Side-chain changes in a minibinder against an HPt domain-containing protein

The target is an HPt domain-containing protein from Flavobacteriales: MNVQVSFAQYDALFGDDPGTYLEFLTKLEASLWSAKRRLGDALLLGEGQVVSDVRHALKPTLQMLGASPLVDLLFSPVHPGAEADVKSQFDQAMDLVLAAVEAKKINVE

The starting binder is: DSKEEKEKLIKEIEKIQKIFKKLLKKFSGDSEDADKIYKEFEKVFDKAIKDNKDNPEELEKILFELLELLVKLIQVIIEEKNQ

Predicted complex (target, then binder):
């Protein structure tokens, strides 16, 4: 999956306050790690309500980052027996997003 | 140490509140959506400070819930600027 990430909208809000921006990105990074773990566990355990909860929690963040393909993947149906494959695809895409957040934190200072 | 973990989580929650308040000050429009998010944020924040300050597991859940509300506020601000 090819995931494009943009911080343009966050730059517009936080660009004049790099200390606050870095704090926000640090919290966002922690939230994305938590969501990645929760979704993966829920997929493997068959916990449909948890999957739904994580989908809705992640959607605004991914939309703000311009990661539409990942939003589409997030809400795609999970066929029986495909849970590990869906988890693997999601983990790879989330790792790309997390790497982009980490790189952005370095650039914000 | 549970005491250090609680204090760290409370400080992180307070940092999110500071970010939230800074964004509200920059946001000069009237918005029913932003007002609803602010009221929910206050309810969730009060749970952390008043009801759960001694429960690190619950404080961590509240921390992420507050961050979700912050991201929703940001989305509302951006959408209103775009008309």
């Amino acid at each position: 999956m090819n995931v494009q990430v943009s911080f343009a909208q966050y730059d517009a809000l936080f660009g004049d306050d790099p200390g606050t921006y870095l704090e926000f990105l640090t919290k966002l990074e922690a939230s994305l790690w938590s969501a990645k773990r929760r979704l993966g566990d829920a997929l493997l355990l068959g916990e449909g309500q948890v999957v739904s909860d994580v989908r809705h929690a992640l959607k605004p963040t991914l939309q703000m980052l311009g990661a539409s393909p990942l939003v589409d993947l997030l809400f795609s149906p999970v066929h029986p027996g495909a849970e590990a494959d869906v988890k693997s695809q999601f983990d790879q895409a989330m790792d790309l997003v997390l790497a982009a957040v980490e790189a952005k934190k370095i650039n914000v200072e | 140490d549970s005491k250090e973990e609680k204090e760290k989580l409370i400080k992180e929650i307070e940092k999110i509140q500071k970010i939230f308040k800074k964004l509200l000050k920059k946001f000069s429009g009237d918005s029913e959506d932003a007002d609803k998010i602010y009221k929910e944020f206050e309810k969730v924040f009060d749970k952390a400070i008043k009801d759960n300050k001694d429960n690190p597991e619950e404080l961590e859940k509240i921390l992420f819930e507050l961050l979700e509300l912050l991201v929703k506020l940001i989305q509302v601000i951006i959408e209103e600027k775009n008309q």

All structures and binding effects described here are predicted by computation, and none has been measured.

Introducing phenylalanine in place of Ile16, histidine in place of Phe64 and aspartate in place of Lys81 into the binder sharply lowers its predicted affinity. In the starting design, which serves as the baseline, Ile16 rests against target Lys27, Phe64 covers target Ala30, Ser31 and Ser34, and Lys81 grazes target Leu13. The candidate has no reliable bound model, so the responsible change is unknown.

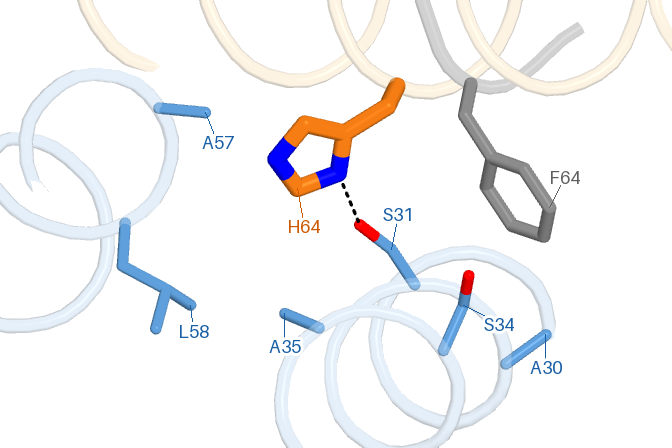
Histidine (orange) in place of Phe64 (gray), with target residues including Ala30, Ser31 and Ser34 in blue. Each close-up shows one of several predicted models, with close polar atoms joined by dashes; the text follows the consensus of the predictions, so the two can differ.

Carrying lysine in place of Glu12 and tyrosine in place of Leu23, the binder forms a much weaker predicted interaction than the baseline and cannot be placed with confidence. Reversing the charge may turn Glu12's salt bridge with target Lys27 into repulsion, while tyrosine may be too bulky where Leu23 meets target Phe14.

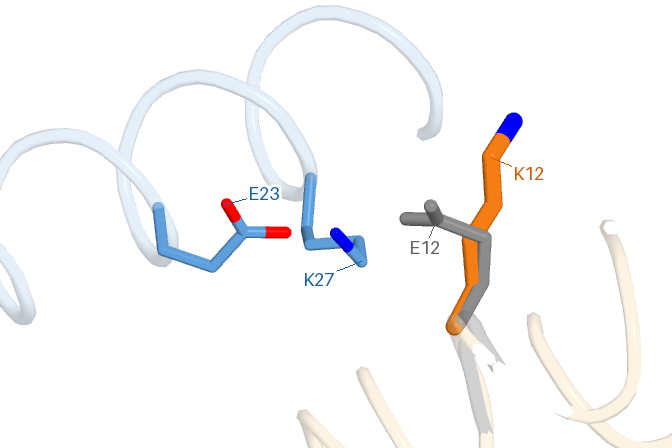
Lysine in place of Glu12, overlaid on the baseline pose beside target Glu23 and Lys27.

Alanine in place of Lys26, with isoleucine in place of Leu70, appears detrimental to modelled binding. Alanine gives up Lys26's salt bridge with target Asp16 and its hydrogen bond to the backbone of target Leu13, and binder Lys22 loses a hydrogen bond to target Thr20. Ile70 still touches target Phe24, though its different branching could also contribute.

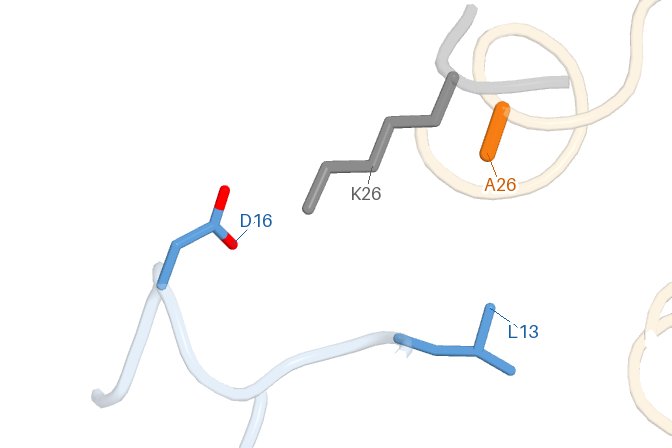
Alanine in place of Lys26, with target Leu13 and Asp16.

Incorporating serine in place of Phe64 and tryptophan in place of Ile77 is predicted to reduce affinity greatly. No dependable complex emerges. Serine may be too small to cover target Ala30, Ser31 and Ser34, and tryptophan adds considerable bulk where Ile77 only brushes target Leu13.

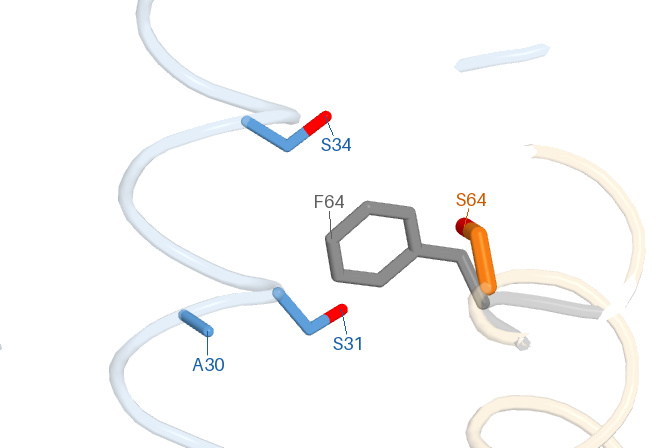
Serine in place of Phe64, overlaid on the baseline pose beside target Ala30, Ser31 and Ser34.

With leucine in place of Phe64 and valine in place of Ile77, the interface is expected to become weaker. Leu64 retains only a glancing contact with target Ser34, whereas Val77 settles against target Leu13. Lost packing on target Ala30 and Ser31 is a plausible cause, although neither change is tested alone.

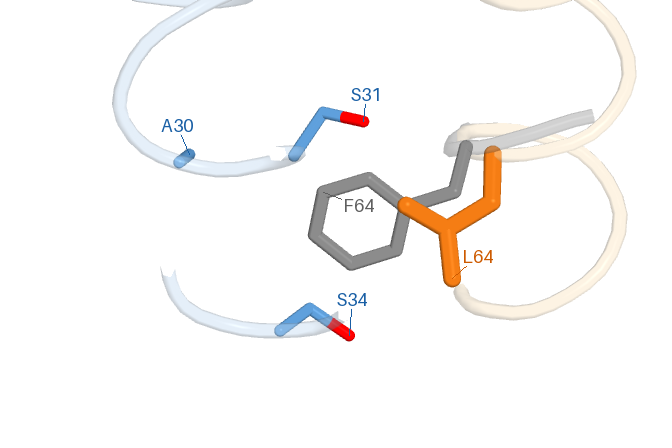
Leucine in place of Phe64, with target Ala30, Ser31 and Ser34.

Introducing valine in place of Ile19 and phenylalanine in place of Val71 roughly preserves predicted affinity, and the baseline stands. The shorter Val19 keeps target Phe14, Thr20 and Glu23 but no longer reaches target Phe24. Phe71 stays against that ring and trades target Pro60 and Thr61 for Leu28 and Ser31, so gains and losses may cancel.

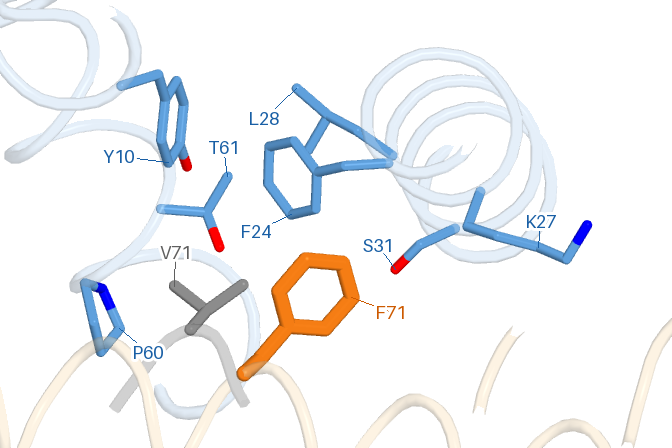
Phenylalanine in place of Val71, with target residues including Phe24, Leu28, Ser31, Pro60 and Thr61.

Carrying tyrosine in place of Lys26, tryptophan in place of Leu67 and isoleucine in place of Gln75, the binder has a far weaker computed interaction than the baseline. Its placement is uncertain, but the new side chains cannot reproduce Lys26's salt bridge with target Asp16 or Gln75's hydrogen bond with target Gln63. Tryptophan may also crowd target Lys27 and Ser31.

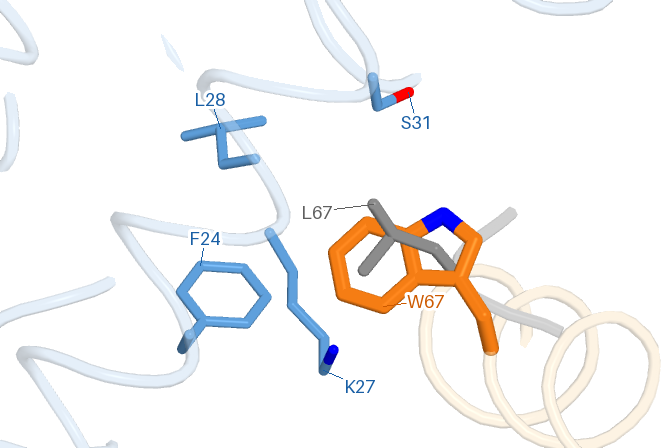
Tryptophan in place of Leu67, with target Phe24, Lys27, Leu28 and Ser31.

Histidine in place of Glu12, with glutamine in place of both Phe64 and Leu67, appears highly detrimental to predicted binding. No trustworthy bound arrangement is found. The changes remove the acidic partner of target Lys27 and make two nonpolar side chains beside target Ser31 polar, either of which could matter.

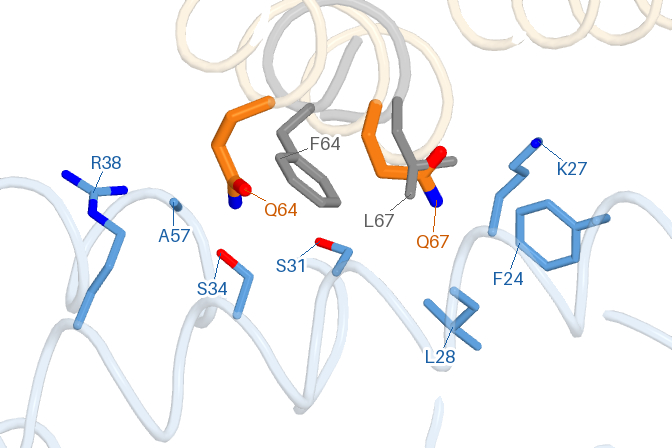
Glutamine in place of Phe64 and Leu67, with target residues including Lys27, Ser31 and Ser34.

Incorporating valine in place of Ile19 and isoleucine in place of Leu70 is expected to reduce affinity severely, leaving no convincing complex. Both original residues touch target Phe24, and each change has already occurred in a candidate with a milder outcome. Disturbing the packing around that ring from the binder's first and third helices at once may explain the loss.

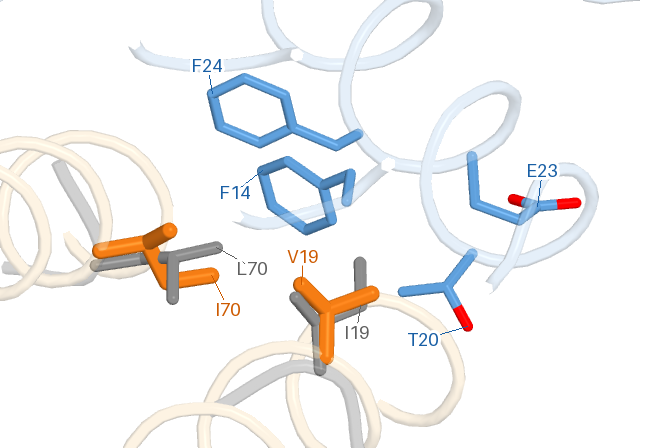
Valine in place of Ile19 and isoleucine in place of Leu70, with target Phe14, Thr20, Glu23 and Phe24.

With proline in place of Lys3 and phenylalanine in place of Leu67, the modelled interface becomes stronger, and this candidate becomes the baseline. Phe67 keeps leucine's contacts with target Lys27 and Ser31 and extends to the hydrophobic target residues Phe24 and Leu28. Position 3 makes no lasting contact before or after, so the broader ring is the likelier, though unproven, source of the gain.

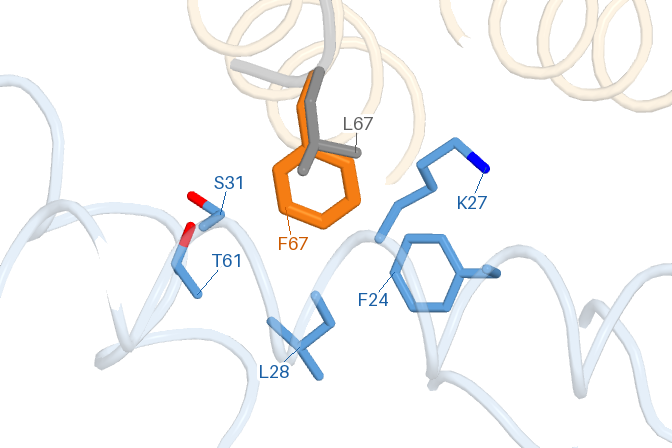
Phenylalanine in place of Leu67, with target Phe24, Lys27, Leu28, Ser31 and Thr61.

Introducing leucine in place of Lys26, glutamine in place of Phe64 and tyrosine in place of Phe67 lowers predicted affinity. Leu26 forfeits the polar links to target Leu13 and Asp16, and Gln64 merely skims target Ser31. Tyr67 loses target Phe24, perhaps because a hydroxyl suits that nonpolar surface poorly. The three effects cannot be separated.

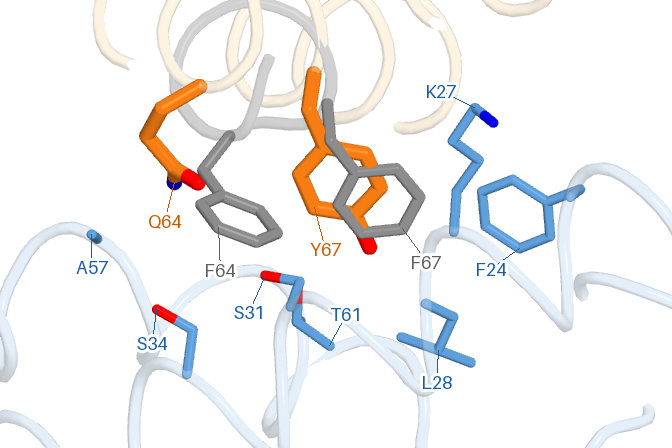
Tyrosine in place of Phe67 and glutamine in place of Phe64, with target residues including Phe24, Leu28, Ser31 and Ser34.

Serine in place of Asp1, histidine in place of Phe27 and methionine in place of Phe64 together appear beneficial to computed binding, and all enter the baseline. His27, in a binder loop, gains a contact with target Leu13. The flexible methionine leaves target Ala30, Ser31 and Ser34 to lie against Arg38. Either new contact could help, while binder Ser1 makes no stable contact.

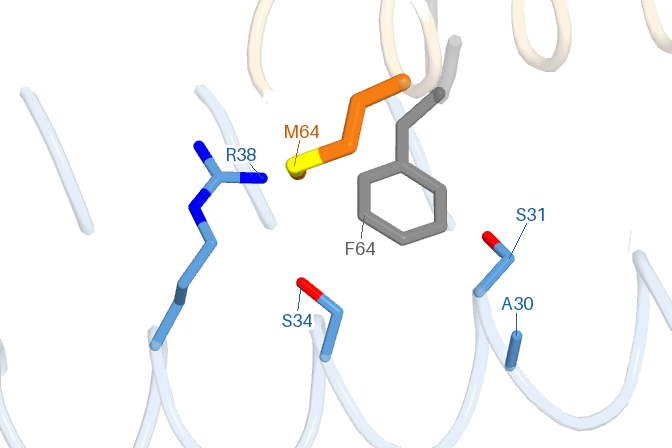
Methionine in place of Phe64, with target Ala30, Ser31, Ser34 and Arg38.

Incorporating glutamate in place of binder Met64 and alanine in place of Ile74 is predicted to boost affinity, and both changes are kept. Glu64 forms a salt bridge with target Arg38 and a hydrogen bond with target Ser34, a chemical match that probably helps. Ala74 gives up most of isoleucine's packing against target Tyr10, Leu13, Phe14, Phe24 and Met64, and the contacts do not explain why this is tolerated.

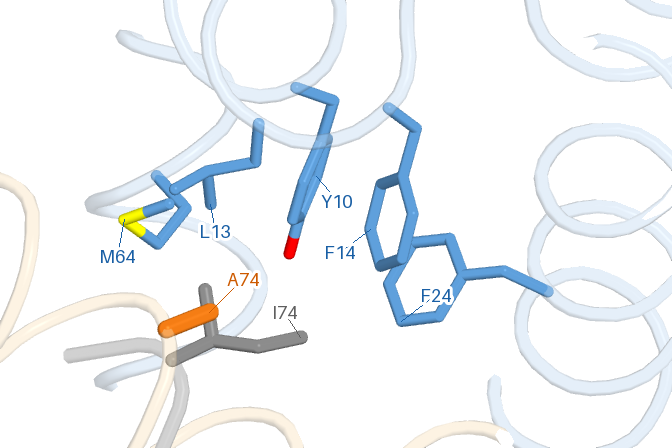
Alanine in place of Ile74, with target Tyr10, Leu13, Phe14, Phe24 and Met64.

With serine in place of Lys61 and lysine in place of Glu79, the predicted interface becomes neither clearly stronger nor weaker, and the baseline is retained. Both positions lie on the binder's third helix and lack persistent target contacts before and after, which probably makes their charges unimportant here.

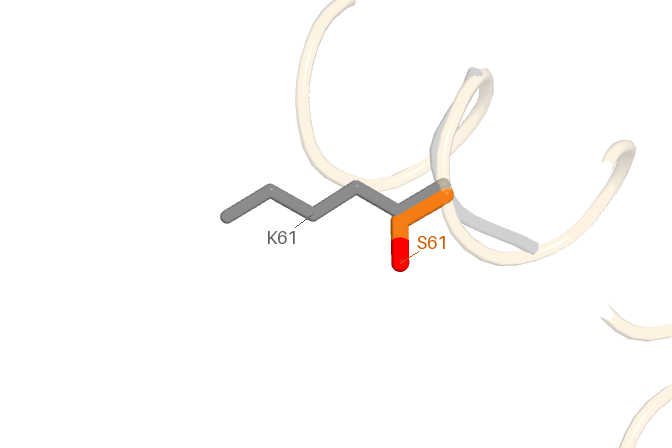
Serine in place of Lys61, with no target residue near enough to draw.

Introducing glutamine in place of both Lys11 and Lys72 keeps computed affinity about level, and neither change is adopted. Position 11 does not engage the target in either form. Gln72 loosens the contact lysine makes with target Pro60, suggesting that this contact contributes little.

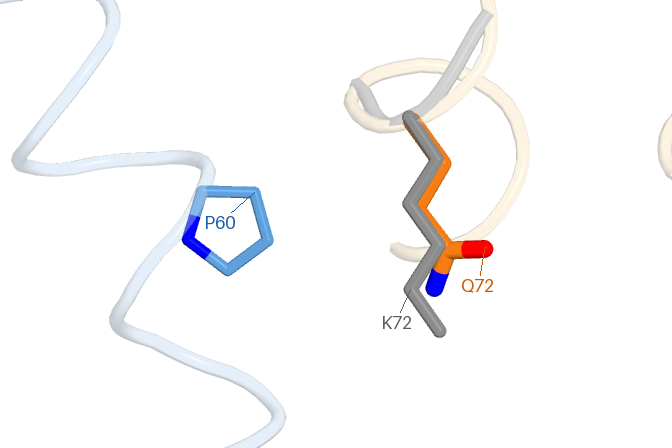
Glutamine in place of Lys72, with target Pro60.

Carrying glutamate in place of Ile16 and glutamine in place of Lys72, the binder forms a predicted interaction that roughly matches that of the baseline, which stays. Glu16 lies along target Lys27 as isoleucine does, without forming a salt bridge, and Gln72 leaves target Pro60. The hydrogen bond to the backbone of target Leu13 passes from binder Lys26 to His27, possibly an even exchange.

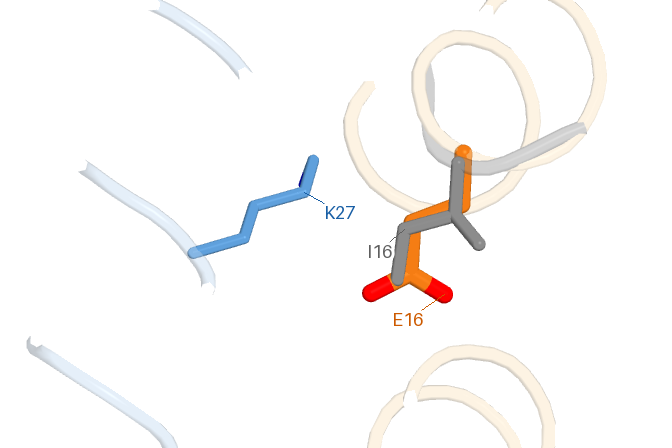
Glutamate in place of Ile16, with target Lys27.

Glutamate in place of Lys26, with valine in place of Ile78, appears largely inconsequential for modelled binding and is not carried forward. Val78 preserves the contacts with target Gln9, Leu13 and Met64. Glu26 loses both of lysine's polar links and brings a like charge near target Asp16, but binder His27 now packs against target Leu13 and hydrogen-bonds to its backbone, which may compensate.

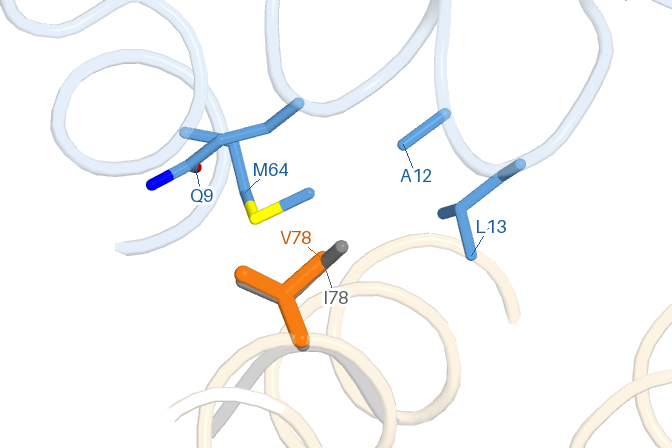
Valine in place of Ile78, with target Gln9, Ala12, Leu13 and Met64.

Incorporating lysine in place of Leu63 and leucine in place of Glu64 is not expected to alter affinity appreciably, so the baseline holds. Position 63 remains off the interface. Leu64 exchanges the polar bonds to target Ser34 and Arg38 for simple packing on Ser34, and binder Glu12 loses its salt bridge with target Lys27. The contacts leave the steady outcome unexplained.

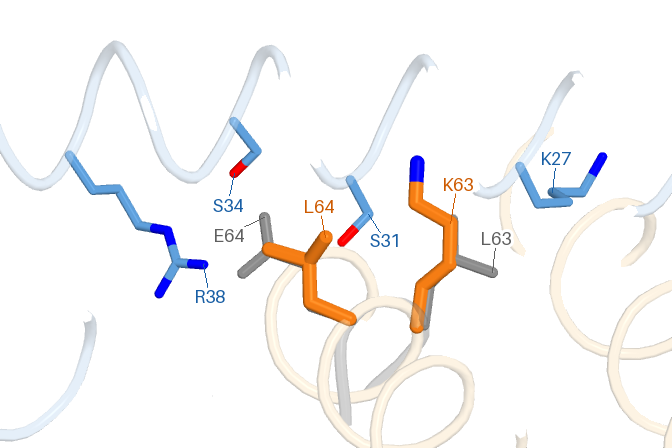
Leucine in place of Glu64 and lysine in place of Leu63, with target Lys27, Ser31, Ser34 and Arg38.

The best design carries Ser1, Pro3, His27, Glu64, Phe67 and Ala74, has a confidently modelled interface, and is predicted to bind far better than the start: SSPEEKEKLIKEIEKIQKIFKKLLKKHSGDSEDADKIYKEFEKVFDKAIKDNKDNPEELEKILEELFELLVKLAQVIIEEKNQ

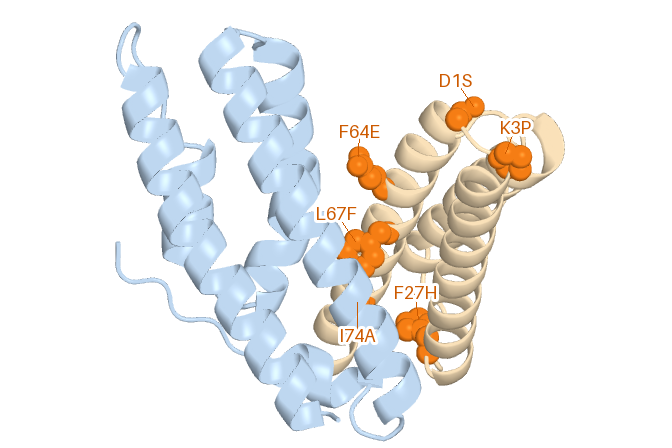
The final complex, with the target pale blue, the binder pale orange and side chains that differ from the start as orange spheres.

The predictions favor a hydrophobic center around target Phe14, Phe24 and Leu28, supplied by binder Ile19 and Leu23 on the first helix and Phe67 and Leu70 on the third. Binder Val71, Gln75 and Ile78 extend the interface across target Pro60, Thr61, Gln63 and Met64, while alanine suffices at binder position 74. At the rim, binder Glu12, Lys22, Lys26 and Glu64 pair with target Lys27, Asp17, Asp16 and Arg38, respectively. These pairs seem more forgiving, since candidates with Glu26 or Leu64 can hold their predicted affinity.

The predictions disfavor reshaping binder positions 19 and 70 together, placing tryptophan, tyrosine or glutamine at 67, and placing lysine or histidine at 12. Candidates with histidine, serine or glutamine at 64 also fare poorly. Because every candidate combines changes, each of these preferences remains an inference.